Scientist: The target is a peptide-binding protein from Roseobacteraceae: MRLLAILLCLWTLPVWATQEAWPALHDVSGVAAHDVLNIRQAPSASAPIIGSFEPDAQNIEVIRPDDHHGWGLINTGEGGGWVSLRFLTRQPGQWAGAMPPVAHCGGTEPFWFFEVTGETLSYDAMAGGARDYRITQSGPAQGRRDSFHMIAEGPQGAAIAALTARACSDGMSDRAYGLAVDLLLHGNDGWQHQTGCCSLSR

The starting nanobody, numbered sequentially, is: QVQLQESGGGLVQPGGSLRLSCAASGFTVATASVSWVRQAPGEGREWVSSIIAKDGVIYYADSVKGRFTIARDNVKNTLYLLMDSLKSDDTAVYYCARLSPPAFKISWGQGTQVTVSS

Predicted complex (target, then binder):
């Protein structure tokens, strides 16, 4: 009985499955070369088709799954669409608590954005001028799986981005975002705080 | 490709009026977030006015409220800035801009010079 109980406990110990994170980048998989992966208006095979991905499409950002994890929300043009998750393979390294591969963040009050390329954060806005920063630190918040930071420094001061995995709207489109951002910029007039959304797709 | 081309700038007396045009291609002005931005010599860019795609709401900078009107012509795919009661402080290069939804990238036109001088 003790040896069987020990073996059952070893077999029942939680296997760390890396918990899936959203948003995440995916690649199309299991679609025949002469076919496409349909994008649908709703998370259903009977919903109207509103677009498609090629069988070899890569770097598709899935914002979140539907309730049953059969469908993934993506953006197409100015709004959202749904694709079957059966035909997407999640890219490695995108689990809960891992720093997401942030490509862009931006907001509309004011209109601002930054782009991440390697260790460079390139900021621009409708007011002021373009600025480059070097990212010196990034990663998850201590004790959190849904919160992250980037700290960057440039000639005009620091840029600090705090990111949270949650629903985010840009206020100007029907696009969906899965990352919110608080951007703090140090400049000539002190610290400025701007808010927005981030995406992983380029 | 997104292209924006401004026109209608020139020399005008204080209190005068101008209409700036921005011909657009590669996107539909009627369904985009579009803006006018200006830059005076030796200064940073100053936001002037926007139309937001989602709800069609129009915003103006305080410095131009009541004097400037942003408008669009969906048949011509053209954005306008109607400028009245011009002041010397309005002297700048005026740019139209489109805010691109994937990552909020800004597409800029080439600019048109407005000079307000007696």
């Amino acid at each position: 009985m003790r040896l069987l109980a020990i073996l059952l406990c070893l077999w029942t110990l939680p296997v760390w499955a890396t918990q899936e994170a959203w948003p995440a980048l995916h690649d199309v998989s299991g679609v025949a070369a002469h076919d496409v992966l349909n994008i649908r208006q709703a998370p259903s095979a009977s919903a109207p088709i509103i677009g498609s991905f090629e069988p070899d499409a890569q770097n598709i950002e899935v914002i979140r799954p539907d309730d049953h994890h059969g469908w993934g929300l993506i953006n197409t043009g100015e709004g959202g669409g749904w694709v079957s998750l059966r035909f997407l393979t999640r890219q490695p390294g995108q689990w809960a608590g891992a720093m997401p591969p942030v490509a862009h963040c931006g907001g509309t009050e004011p209109f601002w954005f930054f782009e991440v390329t390697g260790e460079t954060l390139s900021y621009d806005a409708m007011a002021g001028g373009a600025r480059d920063y070097r990212i010196t630190q990034s990663g998850p918040a201590q004790g959190r799986r849904d919160s992250f930071h980037m700290i960057a420094e440039g000639p005009q001061g620091a840029a600090i981005a705090a990111l949270t995995a949650r629903a985010c709207s840009d206020g100007m489109s029907d696009r969906a975002y899965g990352l919110a951002v608080d951007l703090l910029l140090h400049g000539n007039d002190g610290w400025q705080h701007q808010t927005g959304c981030c995406s992983l797709s380029r | 490709q997104v292209q924006l081309q401004e026109s209608g700038g020139g020399l005008v007396q204080p209190g005068g009026s101008l209409r700036l045009s921005c011909a657009a291609s590669g996107f539909t002005v009627a369904t985009a977030s579009v803006s006018w931005v200006r830059q005076a010599p030796g200064e940073g860019r100053e936001w002037v006015s926007s139309i937001i795609a989602k709800d069609g709401v129009i915003y103006y900078a305080d410095s131009v409220k009541g004097r400037f009107t942003i408008a669009r012509d969906n048949v011509k795919n053209t954005l306008y800035l109607l400028m009245d009661s011009l002041k010397s402080d309005d002297t700048a290069v005026y740019y139209c801009a489109r805010l691109s939804p994937p990552a909020f990238k800004i597409s800029w036109g080439q600019g048109t010079q407005v000079t307000v001088s007696s």

Colleague: All structures and binding outcomes here are computational estimates, and none has been measured.

Scientist: The binder's CDR3 residue K105 touches target F113 and forms a salt bridge with E115. Does K105→L reduce binding?

Colleague: Yes, predicted binding drops, so the start remains our template. Leucine's placement is too uncertain for contacts to explain why.

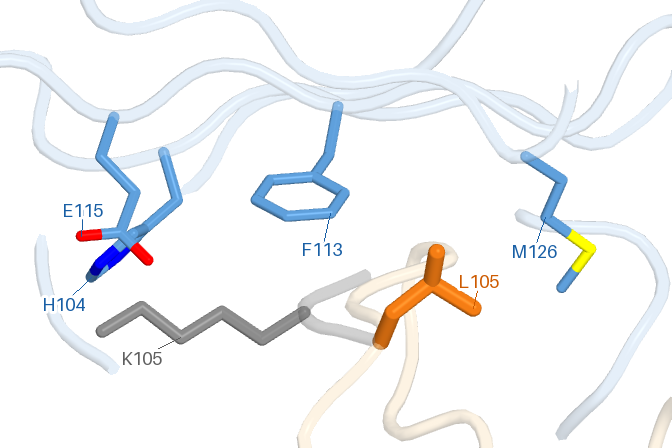
K105→L, with the old side chain gray, the new one orange and target H104, F113, E115 and M126 blue. In every panel, a dashed line is a polar contact in that particular model; the text follows the consensus of the predictions, so the two can differ.

Scientist: In CDR3, R98 forms a salt bridge with target E78. How does R98→V affect recognition?

Colleague: Predicted recognition looks essentially the same, and the template stays. Valine makes no lasting contact, and binder P101 loses its backbone hydrogen bond to target Y177, so both links seem dispensable.

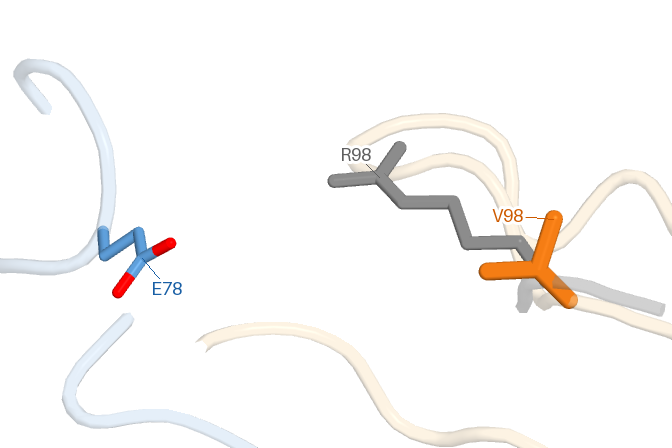
R98→V beside target E78.

Scientist: A53 in CDR2 grazes target M172. Claim: A53→M and the template bind about equally. True or false?

Colleague: True, as modelled, so we keep alanine. Methionine rests against M172, but that apparently adds little.

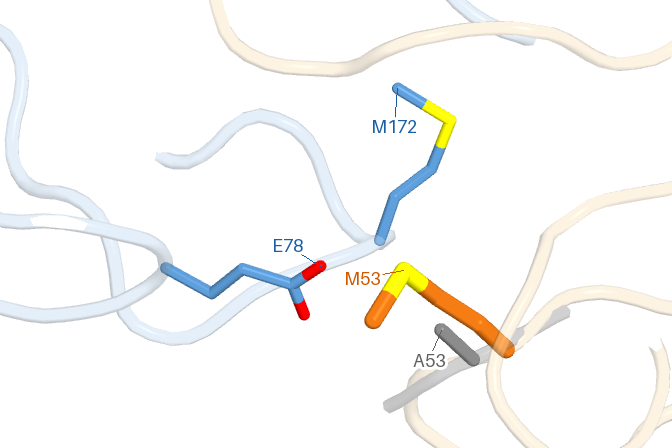
A53→M with target E78 and M172.

Scientist: S35 in CDR1 lies against target M126. Does S35→V favour or disfavour binding?

Colleague: It disfavours predicted binding and is dropped. Valine also touches M126, so the contacts leave this unexplained; perhaps its branched side chain fits less comfortably.

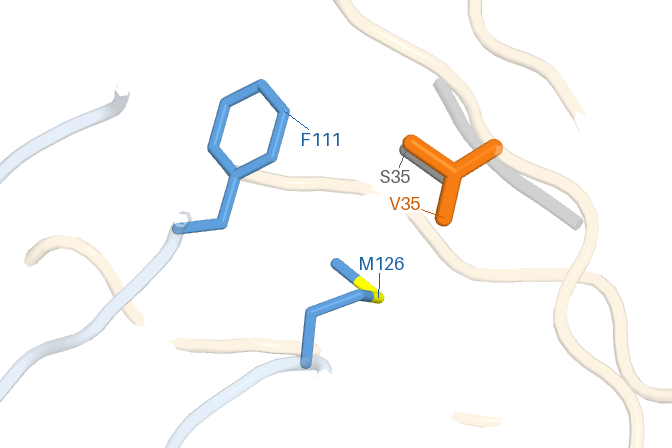
S35→V with target F111 and M126.

Scientist: P101 in CDR3 touches target E78, and its backbone hydrogen-bonds to Y177. Is P101→V a stronger or weaker binder than the template?

Colleague: Neither, by prediction, so the template stands. Valine meets target M172, S173 and R175 while binder K105 loses its salt bridge, possibly an even trade.

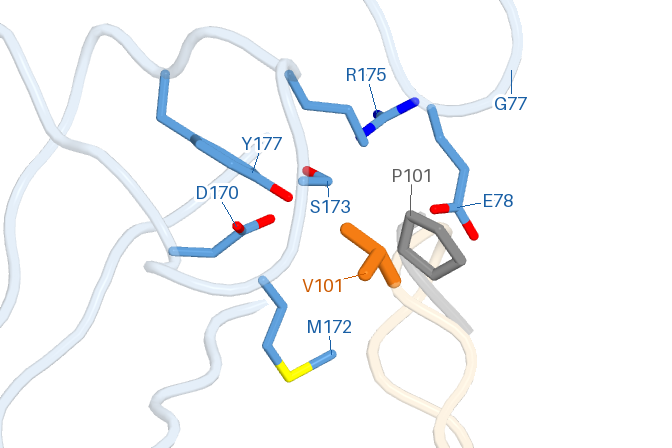
P101→V among target E78, M172, S173, R175 and Y177.

Scientist: S33 in CDR1 only brushes target M172. Does S33→N reduce binding?

Colleague: No, computed binding increases, and this design becomes the template. Asparagine settles against M172, probably thanks to its extra reach. The gain comes despite losing the bridge from binder K105 to target E115.

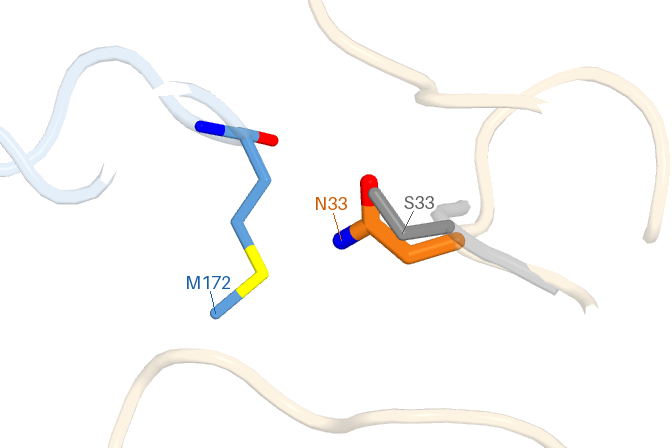
S33→N beside target M172.

Scientist: CDR2's K54 contacts target M172 and S173, while CDR3's P102 contacts target R175. I wonder what K54→V with P102→M does to recognition.

Colleague: Predicted recognition suffers, so neither swap stays. Valine keeps lysine's partners, but methionine moves to target G77. Binder W47 gains target M126, and binder F104 loses target D170. CDR3 may sit less well, though neither swap can be blamed alone.

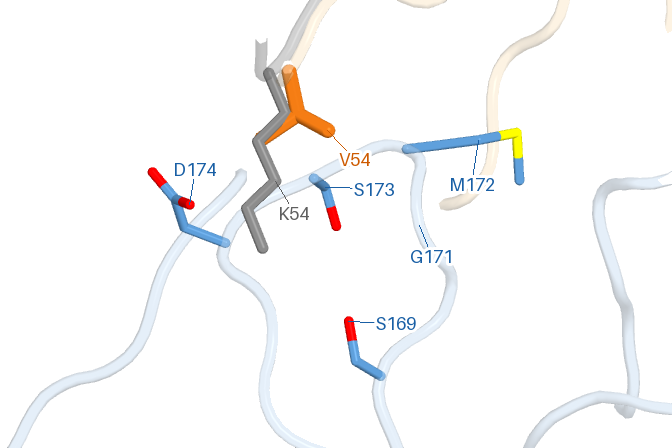
K54→V with target M172, S173 and D174.

Scientist: N33 in CDR1 touches target M172, and A103 in CDR3 touches target H104. True or false: N33→R with A103→G binds about as well as the template?

Colleague: False; predicted binding is far worse, and both are discarded. Arginine keeps M172 and bridges to target E78, while binder K54 bridges to target D174. However, glycine only skims target H104 and F113, and binder P101 trades target M172, S173 and Y177 for R175. Arginine's bulk or glycine's flexibility could be unsettling CDR3.

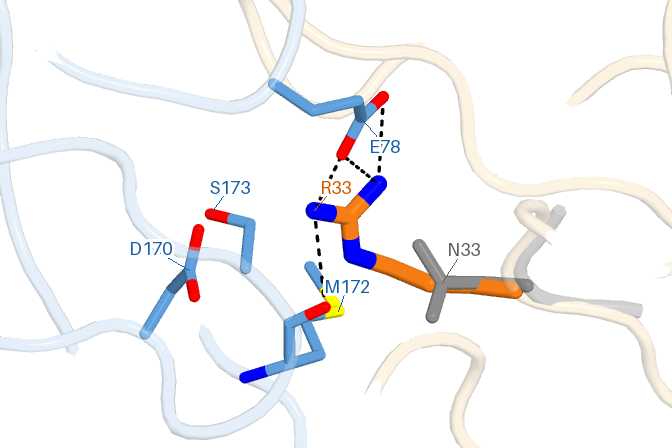
N33→R with target E78, D170, M172 and S173.

Scientist: Back to binder P102, against target R175. Comment on whether P102→A favours binding.

Colleague: It does in the predictions, and joins the template. Alanine retains R175. Binder W47 gains target P110 and M126, target F111 exchanges binder S50 and I52 for I106, and binder P101 leaves target S173. Removing proline's constraint may let the interface resettle.

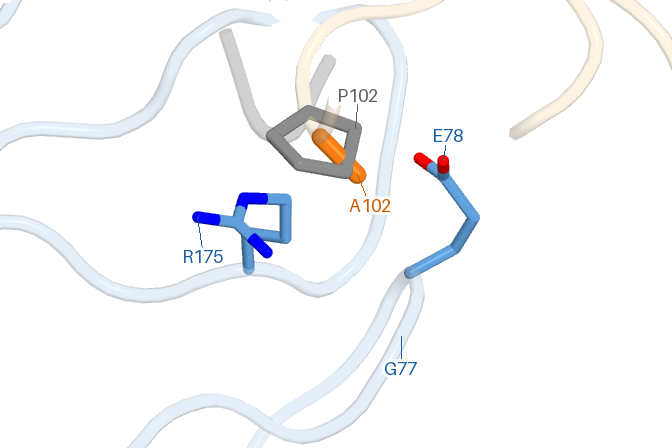
P102→A with target G77, E78 and R175.

Scientist: Binder P101 now rests on target M172. Which describes P101→S better, stronger or weaker?

Colleague: Neither; modelled binding is equivalent, so proline stays. Serine hydrogen-bonds to target D170, while binder A102 leaves target R175 for G77 and a backbone bond to E78. The new bonds may merely repay the cost of shedding water.

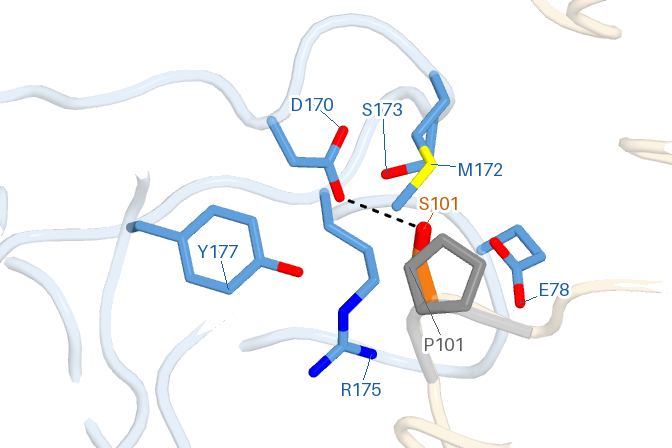
P101→S with target E78, D170, M172 and R175.

Scientist: Binder K54 touches target M172 and S173, and CDR3's F104 touches target H104. Does K54→F with F104→L reduce binding?

Colleague: Yes, it is expected to, and the template is unchanged. Phenylalanine keeps lysine's partners, and leucine meets target H104, F113 and E115. Losing the lysine's charge or the CDR3 ring might hurt, but this design cannot separate them.

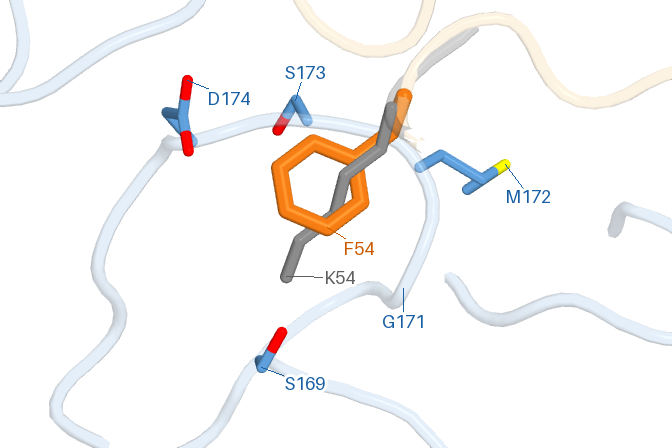
K54→F with target M172, S173 and D174.

Scientist: Could you help me understand how P101→R, at that CDR3 contact with target M172, affects recognition?

Colleague: Computed recognition suffers, so we leave it out. Arginine touches target G106 and M172, forms a salt bridge with D170 and hydrogen-bonds to Y177. Binder A102 shifts as it does with serine, and binder I106 loses target F111. Confining a long, charged side chain may cost more than its bonds return.

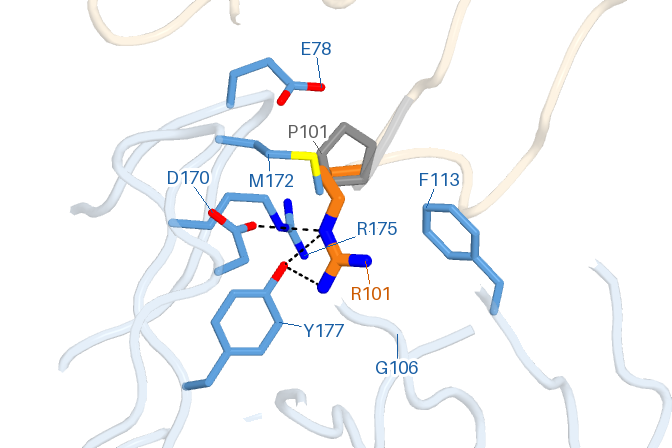
P101→R among target G106, D170, M172 and Y177.

Scientist: Binder N33 lies against target M172 and now hydrogen-bonds to its backbone. Claim: N33→F binds about as well as the template.

Colleague: False; it is predicted to bind far worse, so asparagine stays. The ring touches target F111 and M172 but cannot make that bond. Binder W47 loses target P110 and M126, and binder I106 loses F111, suggesting that bulk here disturbs packing elsewhere.

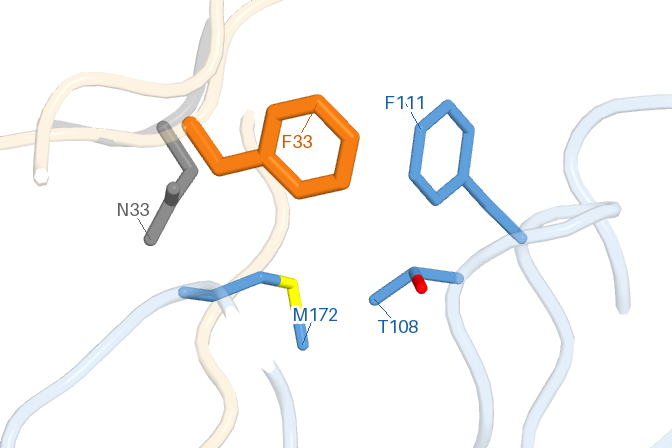
N33→F with target T108, F111 and M172.

Scientist: Binder F104 leans on target H104. Does F104→Y favour or disfavour binding?

Colleague: It favours modelled binding and enters the template. Tyrosine contacts target H104, C105 and F113 and hydrogen-bonds to S199. Its hydroxyl probably anchors the ring, outweighing binder S35's lost contact with target M126.

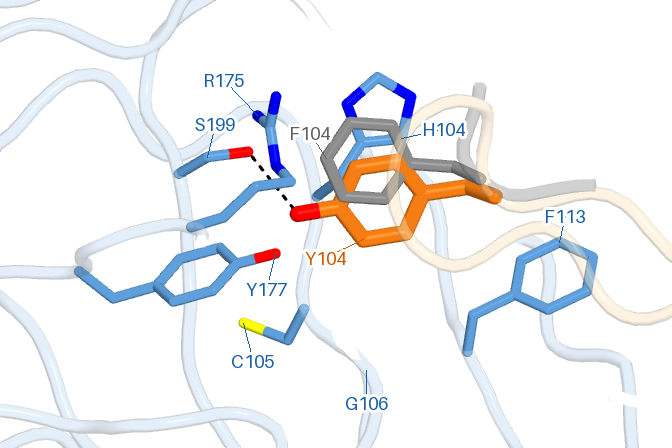
F104→Y with target H104, C105, F113 and S199.

Scientist: In CDR3, L99 touches target F111, M126 and M172, and binder P101 also touches M172. Is L99→A with P101→V stronger or weaker?

Colleague: Stronger, by prediction, and both swaps carry forward. Alanine keeps only F111, valine meets target D170 and M172, and binder S35 and A97 pick up M126. A smaller residue may let its neighbours approach. P101→V alone is neutral on an earlier template, but here the credit belongs to the pair.

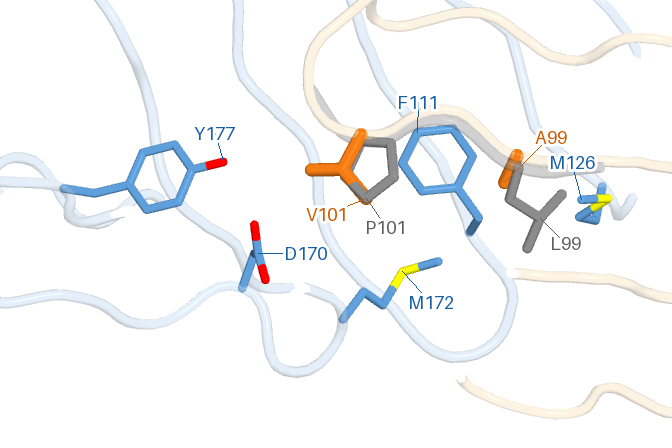
L99→A and P101→V with target F111, M126, D170 and M172.

Scientist: Binder A102 sits against target R175. Does A102→E reduce binding?

Colleague: No, predicted binding holds, and the template stays. Glutamate touches R175 without forming a salt bridge, which may be why the opposite charge brings no benefit.

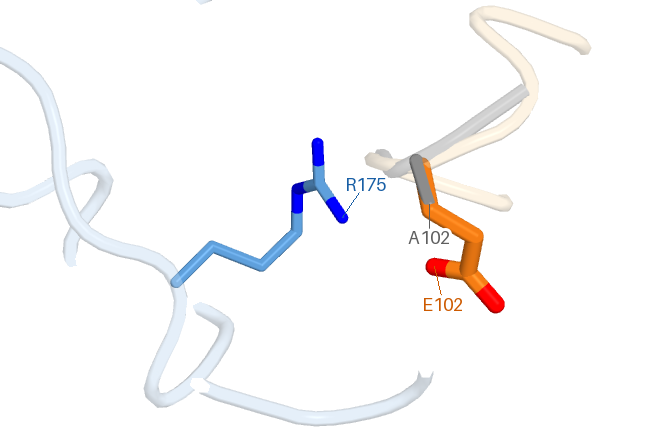
A102→E beside target R175.

Scientist: Binder A99 contacts target F111. I wonder how A99→V affects recognition.

Colleague: It looks essentially the same computationally, so alanine remains. Valine adds target M172, binder N33 bonds to that residue's backbone, and binder A102's backbone bonds to target E78. Binder V101 loses target D170, perhaps offsetting those gains.

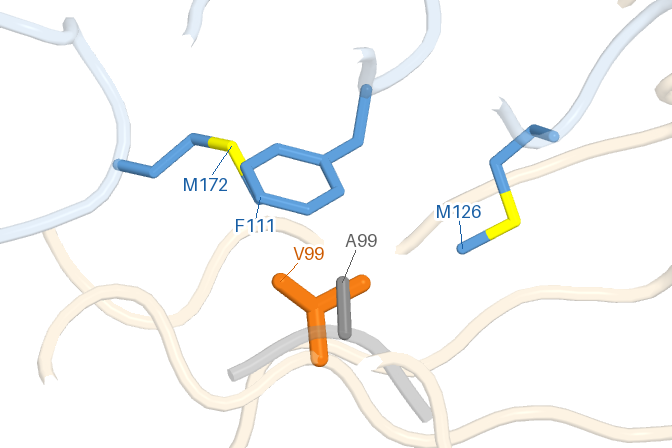
A99→V with target F111, M126 and M172.

Scientist: Binder A99 touches target F111, while CDR3's I106 touches target F111, F113, A125 and M126. True or false: A99→M with I106→Y matches the template?

Colleague: False; predicted binding is worse, and neither is kept. Methionine reaches target F111, F113 and M172. Tyrosine keeps isoleucine's partners and hydrogen-bonds to the backbones of target F111, W112 and D124. Binder N33 and I52 gain contacts too, but framework R45 loses packing against target A127 and G128, and binder A97 loses M126. Together, the larger residues may crowd the interface.

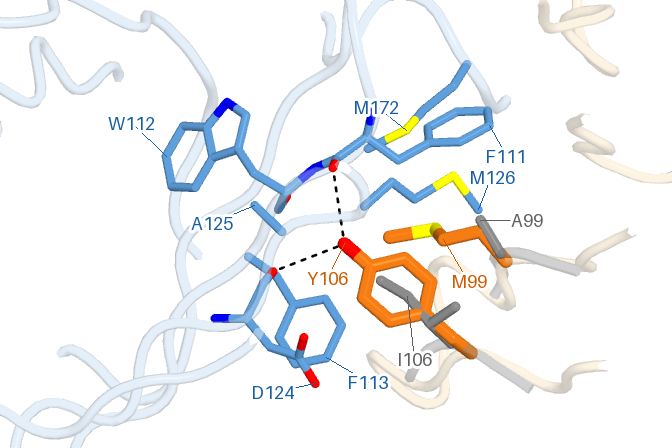
A99→M and I106→Y with target F111, W112, F113, D124 and M172.

Scientist: Which design ranks highest overall?

Colleague: The one combining S33→N, L99→A, P101→V, P102→A and F104→Y, predicted to bind far better than the start through a confidently modelled interface: QVQLQESGGGLVQPGGSLRLSCAASGFTVATANVSWVRQAPGEGREWVSSIIAKDGVIYYADSVKGRFTIARDNVKNTLYLLMDSLKSDDTAVYYCARASVAAYKISWGQGTQVTVSS

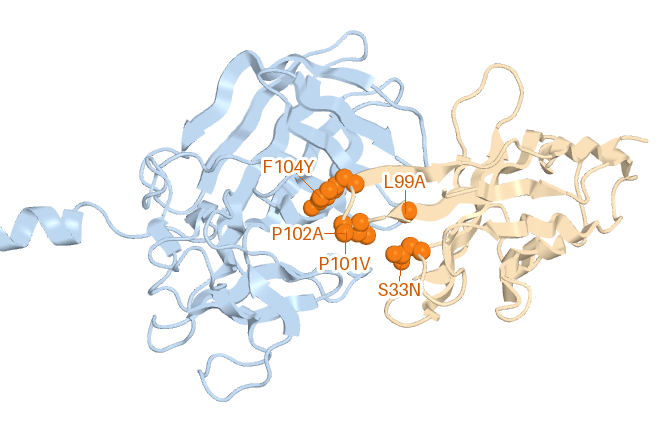
The final complex, with the target pale blue, the binder pale orange and side chains differing from the start as orange spheres.

Scientist: What does this target want from a binder?

Colleague: The predictions favour closely fitted hydrophobic packing around target F111, F113, M126 and M172, with a few polar anchors. On the binder, that means asparagine at 33 against target M172, tyrosine at 104 reaching target S199, and isoleucine at 106. Framework V37, W47 and W108 surround target M126, and framework R45 pairs with target D124, though no swap tests them.

They also favour compact binder residues: serine at 35, alanine or valine at 99 alongside valine at 101, and alanine at 102, where glutamate is tolerated. They discourage bulk at 33, valine at 35, arginine at 101, leucine at 105, and enlarging 99 and 106 together. Extra salt bridges or contacts alone do not ensure better predicted binding.